# Fitting an antibody to a helical site on an HPt domain

This site asks a binder to solve two chemical problems at once. Its helices expose small residues, leucines and aromatic rings, which invite close packing, but among them lie arginines and acidic side chains, which are costly to shield from water without a polar partner. The target is an HPt domain-containing protein from Janthinobacterium sp. AD80, and the binder is an antibody Fv.

Target sequence: MFGEDRLVQGEILALFVAETRDRLAGIAHALRYARMASARVLEQEIFDTSTALGLVQLRQLSGAAVHASFNNDIEAQRRLHADLLMALEVLSSAVTQLQQPQLYEDRRRDTESQR

Starting antibody: VH: EVQLVESGGGLIQPGGSLRLSCAASGLTVYDYWMSWVRQAPGKGLEWVSVIYLNILINYADSVKGRFTISRDNSKNTLYLQMNSLRAEDTAVYYCARLDGDFDSWGQGTLVTVSS VL: DIQMTQSPSSLSASVGDRVTITCQASQDDDYILNWYQQKPGKAPKLLIYDADKLQTGVPSRFSGSGSGTDFTFTISSLQPEDIATYYCQQYDYRTYTFGQGTRLEIK

Co-folded model of the target and the binder:
């Protein structure tokens, strides 16, 4: 984990977001066609990368999805996929702030003025 | 009953722009893998672009950088913005739900790019 | 980029004949292989999805088989209404690729 450079940290998290979006699309495809092993591989990759980056919510949700895939629990898999999508959206918004400091500062000022 | 209705086709000069629309009923375009597929006169089918949720937008190499897929969820409408049109873009353009055993196509709208 | 090659590009057959069309993928990925029928002037129609699953409302004379890179579409007993162009199509959640098509005519 890079702790000293916001620009490098933002670039790593942006890559994670892009890769995780791709994996979530692949999981949706796998669930639609009952490709449970393929879904589990992608879920495990999200678990491993979120663990490495200290992203607790994504780690917890993807771990639960891996567990659900071993139990062939398709309904839990669909629910957890939706939860992963929501969690990724929150992260994606935060990463956008980090990658564009001027945009981040402008949004922060707008939010404070709405208080 | 699912219905997809394309509009916006016509005759345009090379270098011009057109926006195609696909009004949907009986399905919510946001929830499905929605595509544009084209067919040049007397030729085969060519996939153009896909959109799924907020996690996937992709294009065929032949249109990348020139075409933009989008949707307006409040109007349940899919769009294809086509810029820098070329003669080889002449085709019938179909809006389609290509999502597993879901198979829904519009009637197509003809785009002719000619001097 | 995956490519789909159909064989033959056209064929003529008699009513009642068994018709076979093949589709070869350039790579063996975990993708979905579909078969479409397109009649002149109409939008395509899905017949077979995921290699061998018959779409609802499609007659049982249509079938599909295959795995990996080699796929086969079969009409067990050709009917006059089966005049069409047939396409294989793969989908791997990011891109779609159609074969070049097989034009089928009745003698």
């Amino acid at each position: 984990m890079f702790g000293e450079d916001r620009l490098v940290q933002g670039e790593i998290l942006a890559l994670f977001v892009a890769e995780t979006r791709d994996r979530l699309a692949g999981i949706a495809h796998a669930l639609r066609y009952a490709r449970m092993a393929s879904a589990r591989v992608l879920e495990q990759e999200i678990f491993d990368t979120s663990t490495a980056l200290g992203l607790v919510q994504l780690r917890q949700l993807s771990g639960a999805a891996v567990h659900a895939s071993f139990n062939n629990d398709i309904e839990a898999q669909r629910r957890l996929h939706a939860d992963l999508l929501m969690a990724l959206e929150v992260l994606s918004s935060a990463v956008t702030q980090l990658q564009q400091p001027q945009l981040y500062e402008d949004r922060r000022r707008d939010t404070e003025s709405q208080r | 009953e699912v219905q997809l209705v394309e509009s916006g086709g016509g005759l345009i000069q090379p270098g011009g722009s057109l926006r195609l629309s696909c009004a949907a009923s009986g399905l919510t375009v946001y929830d499905y893998w929605m595509s544009w597929v084209r067919q040049a006169p007397g030729k085969g089918l060519e996939w153009v672009s896909v959109i799924y949720l907020n996690i996937l937008i992709n294009y065929a190499d032949s249109v990348k950088g020139r075409f933009t897929i989008s949707r307006d969820n409040s109007k349940n409408t899919l769009y294809l913005q086509m810029n820098s049109l070329r003669a080889e873009d002449t085709a019938v353009y179909y809006c389609a739900r290509l999502d597993g055993d879901f198979d829904s196509w519009g009637q197509g709208t003809l785009v002719t790019v000619s001097s | 980029d995956i490519q789909m090659t159909q064989s033959p590009s056209s064929l003529s057959a008699s009513v009642g004949d068994r018709v076979t069309i093949t589709c070869q993928a350039s790579q063996d990925d975990d993708y979905i292989l579909n078969w479409y029928q397109q009649k002149p002037g109409k939008a395509p129609k899905l017949l077979i999805y995921d290699a061998d699953k018959l779409q609802t409302g499609v007659p049982s004379r249509f079938s599909g088989s295959g795995s990996g890179t080699d796929f086969t579409f079969t009409i067990s007993s050709l009917q006059p209404e089966d005049i069409a162009t047939y396409y294989c199509q793969q989908y791997d959640y990011r891109t779609y690729t159609f074969g070049q098509g097989t034009r089928l005519e009745i003698k």

All structures and binding outcomes here are computed predictions, and none is a measurement. Residues are numbered sequentially along each chain shown, not by an antibody numbering scheme.

In the starting model, heavy-chain CDR-H2 lies against a largely nonpolar patch around target Leu24, Ala25 and Leu85. Light-chain CDR-L3 covers target Asp22, Gly26 and His29, while aspartates from the two chains pair with target Arg32 and Arg35. Each design below makes one edit to the parent sequence, meaning the best design up to that point.

## 1. Light-chain p.Tyr93Trp

The p.Tyr93Trp variant shows improved predicted binding to the target. In CDR-L3, the tyrosine hydrogen-bonds to target Asp22 and rests against it and target Ala25, Gly26 and His29. Tryptophan still covers the latter three and bonds to Asp22, and it adds a hydrogen bond to that residue's backbone.

Alanine and glycine leave a helix surface low and open, which probably suits a broad ring carrying a hydrogen-bond donor. The edit is carried forward.

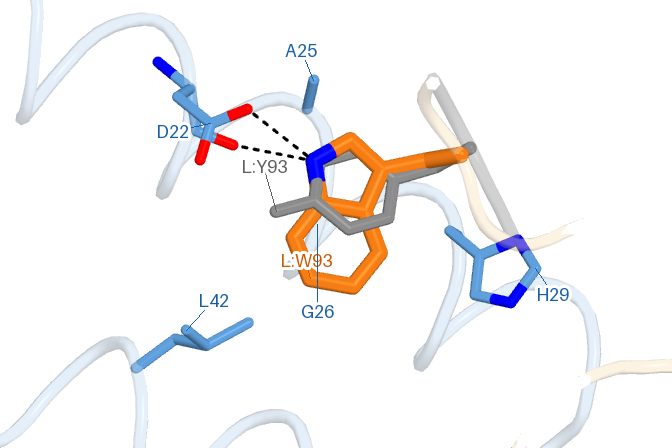
Light-chain p.Tyr93Trp, with the old side chain in gray, the new one in orange, and target Asp22, Ala25, Gly26, His29 and Leu42 in blue. Throughout, dashed lines are the polar contacts of just the one model drawn; the description keeps to bonds found in a majority of the models.

## 2. Heavy-chain p.Asn58Tyr

Compared with the parent sequence, the p.Asn58Tyr variant ranks far lower for predicted binding. This CDR-H2 asparagine has no lasting contact with the target, and with tyrosine the antibody cannot be placed reliably. The ring might disturb the loop, but the contacts do not establish a cause. Asparagine stays.

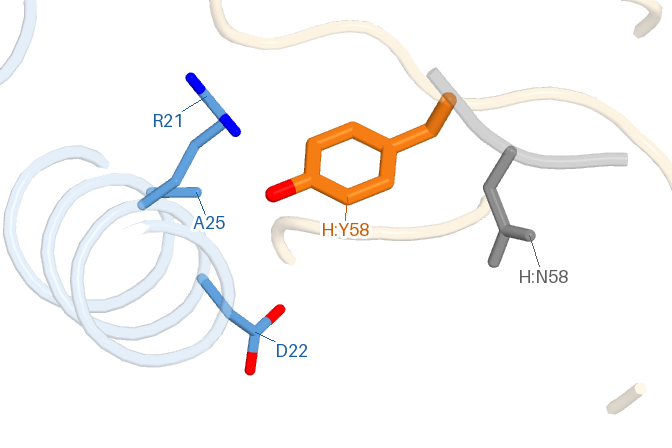
Heavy-chain p.Asn58Tyr, shown with target Arg21, Asp22 and Ala25.

## 3. Light-chain p.Asp30Leu

The p.Asp30Leu variant is predicted to bind much less tightly than the parent sequence. This CDR-L1 aspartate forms a salt bridge with target Arg35 in the starting model, although in the parent it only grazes Arg35 and target Ser38. The leucine variant yields no dependable complex. A nonpolar side chain is plausibly a poor neighbour for these polar groups, and the edit is dropped.

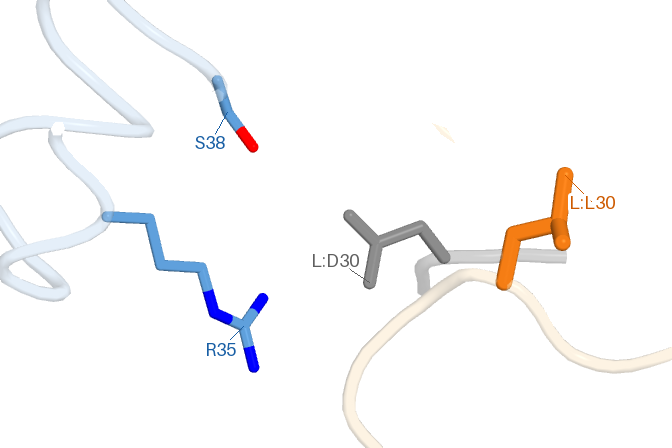
Light-chain p.Asp30Leu, overlaid on the parent's pose beside target Arg35 and Ser38.

## 4. Heavy-chain p.Leu98Phe

The p.Leu98Phe variant shows sharply reduced binding in the prediction. The leucine sits in CDR-H3 without steadily touching the target, and phenylalanine leaves the binding arrangement uncertain. No lost contact explains this, though the rigid ring may fit badly within the antibody itself. Leucine is retained.

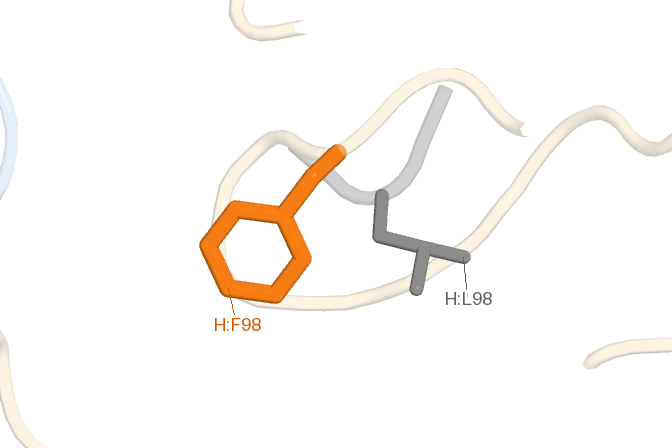
Heavy-chain p.Leu98Phe, overlaid on the parent's pose, with no target residue near enough to draw.

## 5. Heavy-chain p.Trp33Phe

Set against the parent sequence, the p.Trp33Phe variant ranks higher for computed binding. The CDR-H1 tryptophan lies against target Ala28 and His29, whereas phenylalanine meets target Ala25 and Ala28. New contacts also appear nearby: heavy-chain Tyr52 and Leu56 reach target Ala25, and heavy-chain Leu53 reaches target Leu85.

The smaller ring may let CDR-H2 settle closer to the nonpolar patch, so it pays to look beyond the edited residue. Phenylalanine joins the parent sequence.

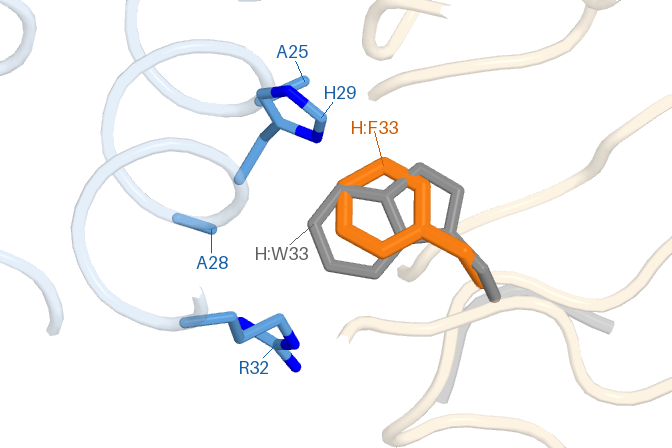
Heavy-chain p.Trp33Phe, shown with target Ala25, Ala28, His29 and Arg32.

## 6. Heavy-chain p.Ile55Val

The p.Ile55Val variant is expected to bind less tightly than the parent sequence. From CDR-H2, isoleucine touches target Arg21, Leu24, Ala25 and Leu85. Valine, one carbon shorter, keeps Arg21 and Ala25 but loses both leucines. That extra reach into the hydrophobic patch appears to matter, and isoleucine stays.

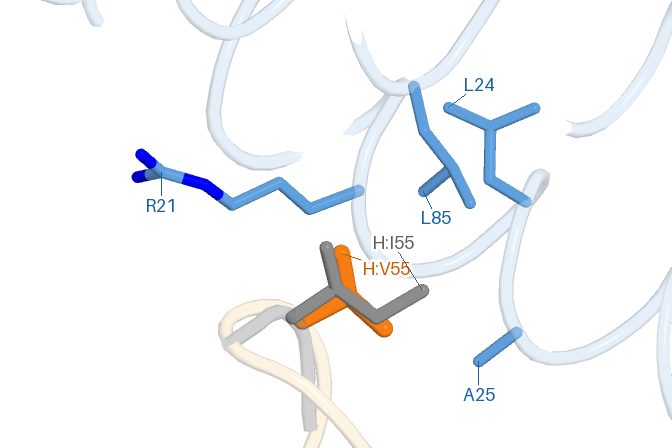
Heavy-chain p.Ile55Val, shown with target Arg21, Leu24, Ala25 and Leu85.

## 7. Light-chain p.Trp93Tyr

The p.Trp93Tyr variant, which restores the starting residue, shows reduced predicted binding. Tyrosine still hydrogen-bonds to target Asp22, but it loses the bond to that residue's backbone. It also misses target Leu42, which tryptophan reaches in the current parent. The preference seen in design 1 thus survives the heavy-chain edit, and tryptophan is kept.

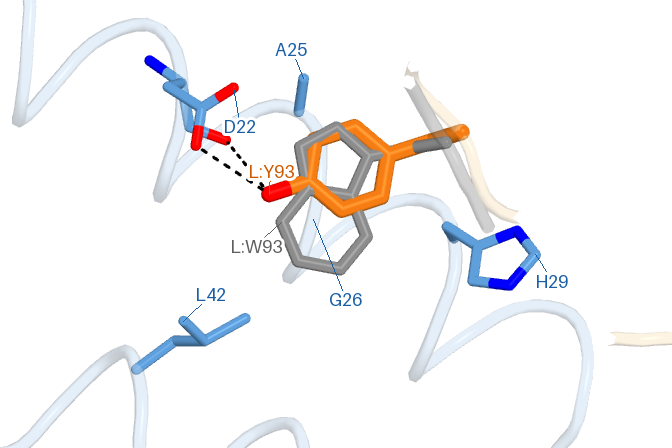
Light-chain p.Trp93Tyr, shown with target Asp22, Ala25, Gly26, His29 and Leu42.

## 8. Light-chain p.Asp50Gly

Relative to the parent sequence, the p.Asp50Gly variant ranks far lower for modelled binding. The CDR-L2 aspartate leans on target Tyr33 and forms a salt bridge with target Arg35. Glycine, having no side chain, keeps neither interaction. Losing the charge pair is the likeliest cost, perhaps along with a looser loop. The edit is discarded.

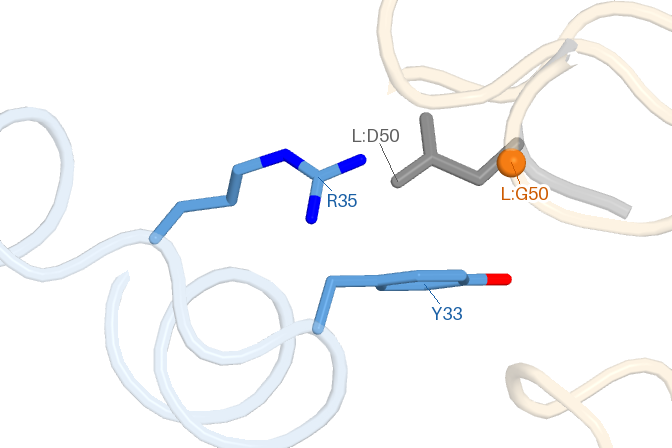
Light-chain p.Asp50Gly, shown with target Tyr33 and Arg35.

## 9. Heavy-chain p.Ile55Trp

The p.Ile55Trp variant is predicted to bind far more weakly than the parent sequence. Isoleucine fits against target Arg21, Leu24, Ala25 and Leu85, but tryptophan gives no trustworthy placement. Together with the valine result, this suggests that the patch selects for size and shape as well as hydrophobicity: valine falls short, and tryptophan is probably too bulky. Isoleucine remains.

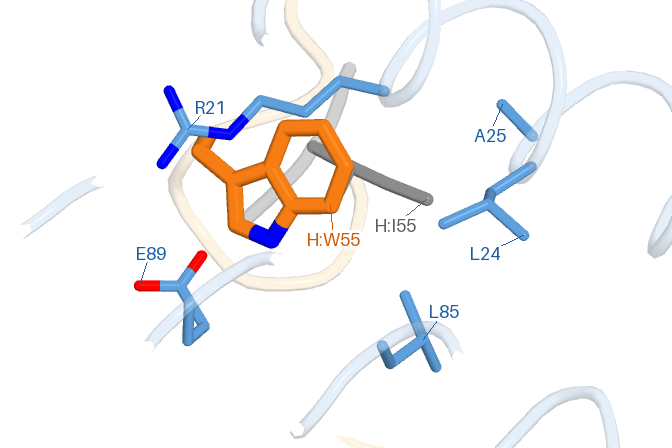
Heavy-chain p.Ile55Trp, overlaid on the parent's pose among target Arg21, Leu24, Ala25, Leu85 and Glu89.

## 10. Light-chain p.Asp92Trp

The p.Asp92Trp variant shows greatly reduced computed binding. This CDR-L3 aspartate only brushes target His29. Tryptophan finds no stable contact, and the antibody sits differently on the target. So faint a contact hardly explains the loss, but the aspartate may help arrange its neighbours, light-chain Tyr91 and Trp93. The edit is not kept.

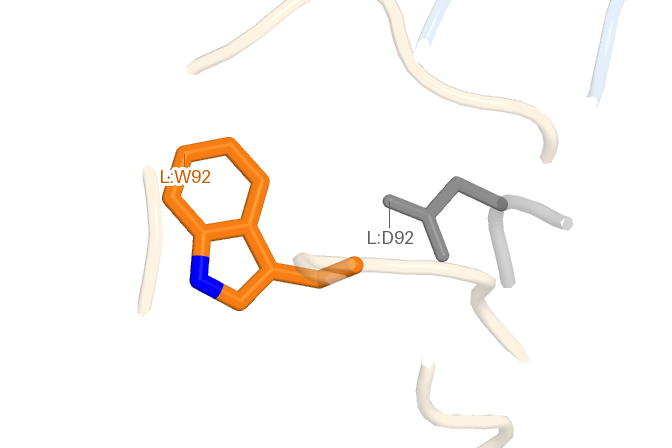
Light-chain p.Asp92Trp, with the parent overlaid on the variant's pose and no target residue near enough to draw.

## 11. Light-chain p.Trp93Phe

Benchmarked against the parent sequence, the p.Trp93Phe variant ranks much lower for predicted binding. Phenylalanine still covers target Ala25, Gly26 and His29, but it loses contact with target Leu42 and Asp22, including the hydrogen bonds to the latter.

The predicted order here is tryptophan, then tyrosine, then phenylalanine. That follows their hydrogen bonding to Asp22 and suggests that the ring needs a donor group. Tryptophan stays.

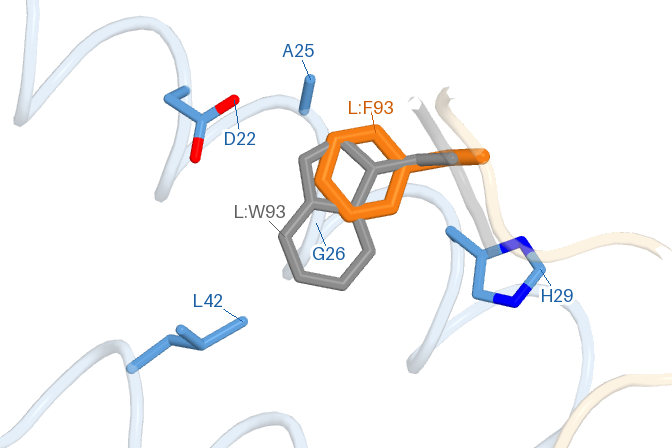
Light-chain p.Trp93Phe, shown with target Asp22, Ala25, Gly26, His29 and Leu42.

## 12. Light-chain p.Asp92Glu

The p.Asp92Glu variant is expected to bind much less tightly than the parent sequence. Glutamate preserves the charge and adds just one methylene group, yet the glancing contact with target His29 disappears and the pose changes. Charge alone is evidently insufficient. Both replacements tried here are larger than aspartate, so its compact shape may support the loop, although the contacts cannot confirm this. Aspartate is retained.

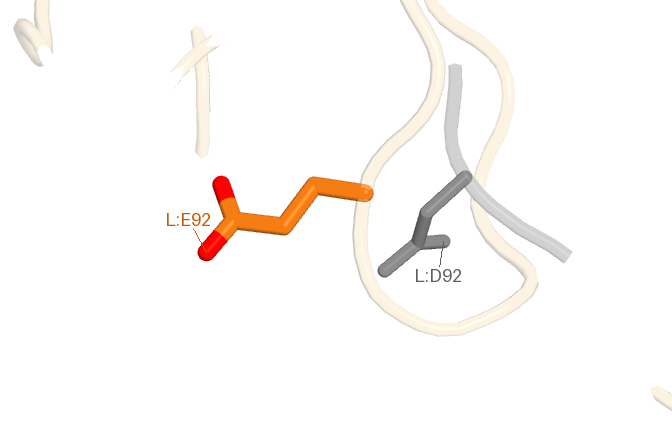
Light-chain p.Asp92Glu, with the parent overlaid on the variant's pose and no target residue within drawing range.

## 13. Light-chain p.Asp30Gly

The p.Asp30Gly variant shows reduced modelled binding. In the current parent, the aspartate makes a salt bridge with target Arg35 and a hydrogen bond to target Ser38, while glycine merely skims Arg35. Both glycine and the earlier leucine remove the carboxylate, which probably contributes to both losses. Leucine may pay a further price for putting nonpolar bulk beside a charge. Aspartate stays.

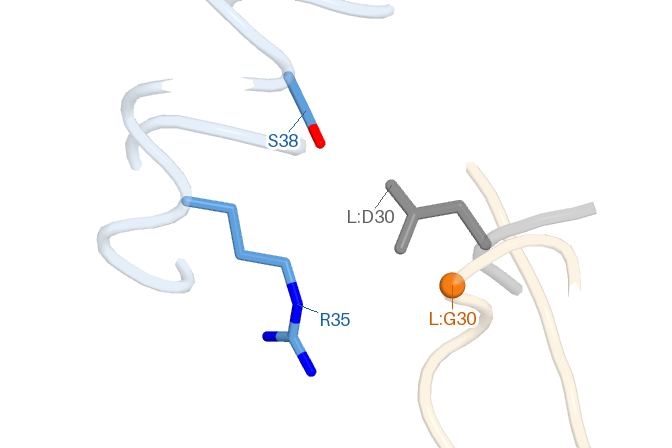
Light-chain p.Asp30Gly, shown with target Arg35 and Ser38.

## 14. Heavy-chain p.Gly100Tyr

Compared with the parent sequence, the p.Gly100Tyr variant ranks far lower for computed binding. This CDR-H3 glycine hydrogen-bonds through its backbone to target Tyr33, and no convincing complex emerges once it is replaced. Glycine allows close approach and unusual backbone angles, either of which a large ring could prevent. The edit is set aside.

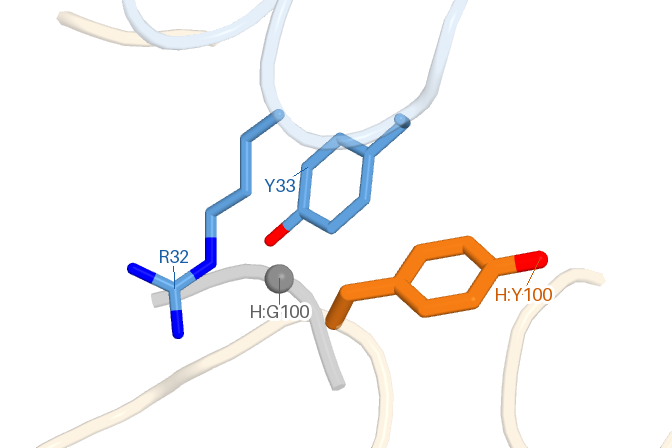
Heavy-chain p.Gly100Tyr, shown with target Arg32 and Tyr33.

## 15. Light-chain p.Ile32Tyr

The p.Ile32Tyr variant is predicted to bind far less tightly than the parent sequence. The CDR-L1 isoleucine rests against target Tyr33, whereas the tyrosine variant has no well-defined bound position. Light-chain Asp50 and heavy-chain Gly100 also meet that target residue, so there may be little room for a longer side chain. Isoleucine is kept.

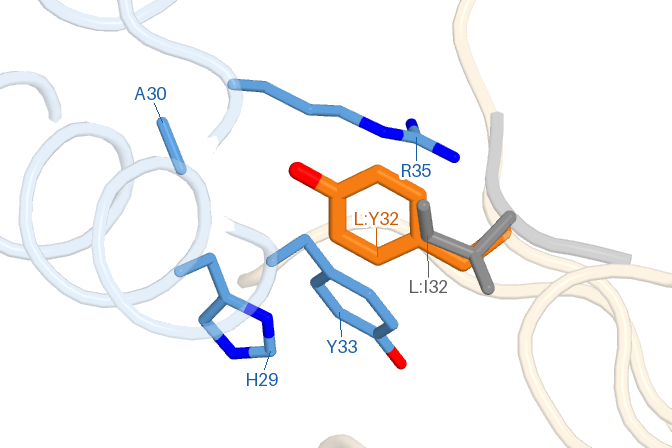
Light-chain p.Ile32Tyr, shown with target His29, Ala30, Tyr33 and Arg35.

## 16. Heavy-chain p.Phe102Leu

The p.Phe102Leu variant shows improved predicted binding. Neither residue at this CDR-H3 position makes a persistent contact with the target, so direct contacts do not explain the gain. A smaller side chain might adjust how the loop sits or how the two chains pack together. The edit is carried forward.

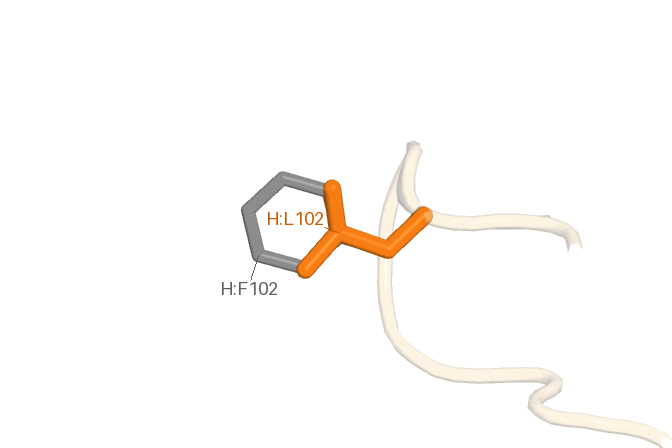
Heavy-chain p.Phe102Leu, with no target residue close enough to draw.

## 17. Heavy-chain p.Asn58Tyr

Set against the updated parent sequence, the p.Asn58Tyr variant again ranks far lower for predicted binding. As in design 2, asparagine has no regular partner on the target, and tyrosine leaves the placement unreliable. The intervening edits at heavy-chain positions 33 and 102 do not rescue it, and the cause remains unclear. Asparagine stays.

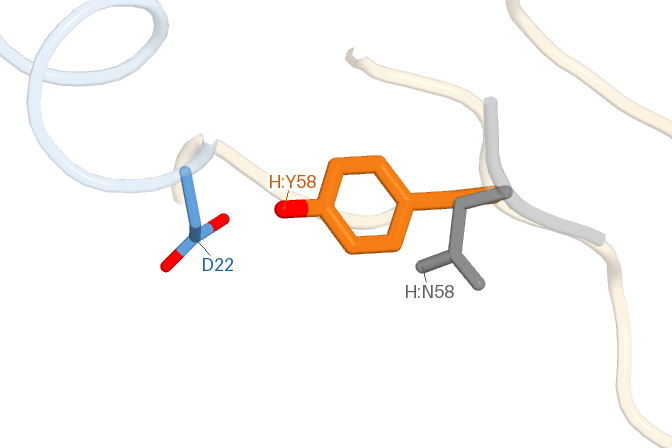
Heavy-chain p.Asn58Tyr, overlaid on the parent's pose with target Asp22.

## The resulting antibody

The best overall is design 16, which combines light-chain p.Tyr93Trp with heavy-chain p.Trp33Phe and p.Phe102Leu. Its predicted binding is far better than that of the starting antibody, and its interface is modelled with confidence.

Final antibody: VH: EVQLVESGGGLIQPGGSLRLSCAASGLTVYDYFMSWVRQAPGKGLEWVSVIYLNILINYADSVKGRFTISRDNSKNTLYLQMNSLRAEDTAVYYCARLDGDLDSWGQGTLVTVSS VL: DIQMTQSPSSLSASVGDRVTITCQASQDDDYILNWYQQKPGKAPKLLIYDADKLQTGVPSRFSGSGSGTDFTFTISSLQPEDIATYYCQQYDWRTYTFGQGTRLEIK

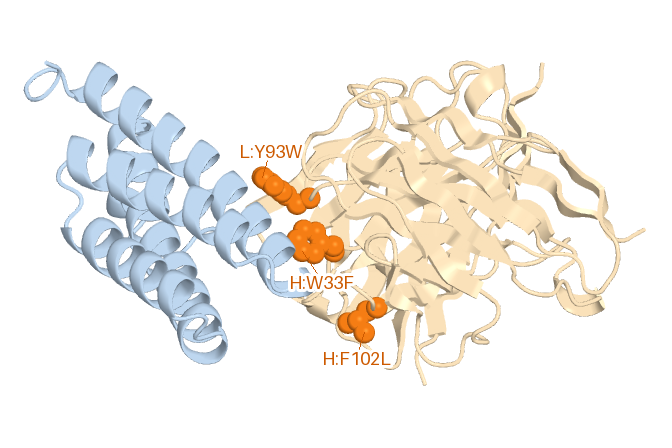
The whole final complex, with the target in pale blue, the antibody in pale orange and the side chains that differ from the start as orange spheres.

## What this target wants from a binder

Over target Ala25, Gly26 and His29, the predictions favor a broad aromatic ring that can also donate a hydrogen bond to target Asp22. Tryptophan at light-chain 93 does this best among the residues tried, while light-chain Arg94 pairs with the same aspartate.

On the nonpolar patch around target Leu24, Ala25, Ala28 and Leu85, they favor moderately sized hydrophobic groups: isoleucine at heavy-chain 55 and phenylalanine at heavy-chain 33. Heavy-chain Tyr52, Leu53 and Leu56 complete this packing, though no edit tests them.

Near target Arg35, the predictions favor aspartates at light-chain 30 and 50. In the final model, the untested heavy-chain Asp99 and Asn54 likewise give polar partners to target Arg32 and Glu89, respectively. Light-chain Ile32 and Tyr91 lie against target Tyr33.

The predictions disfavor removing the tested polar partners or introducing large rings at light-chain 32 and heavy-chain 55, 58, 98 and 100. They also caution against treating positions with little target contact as free to vary: light-chain 92 favors aspartate even over glutamate, and heavy-chain 98 and 102 both favor leucine over phenylalanine.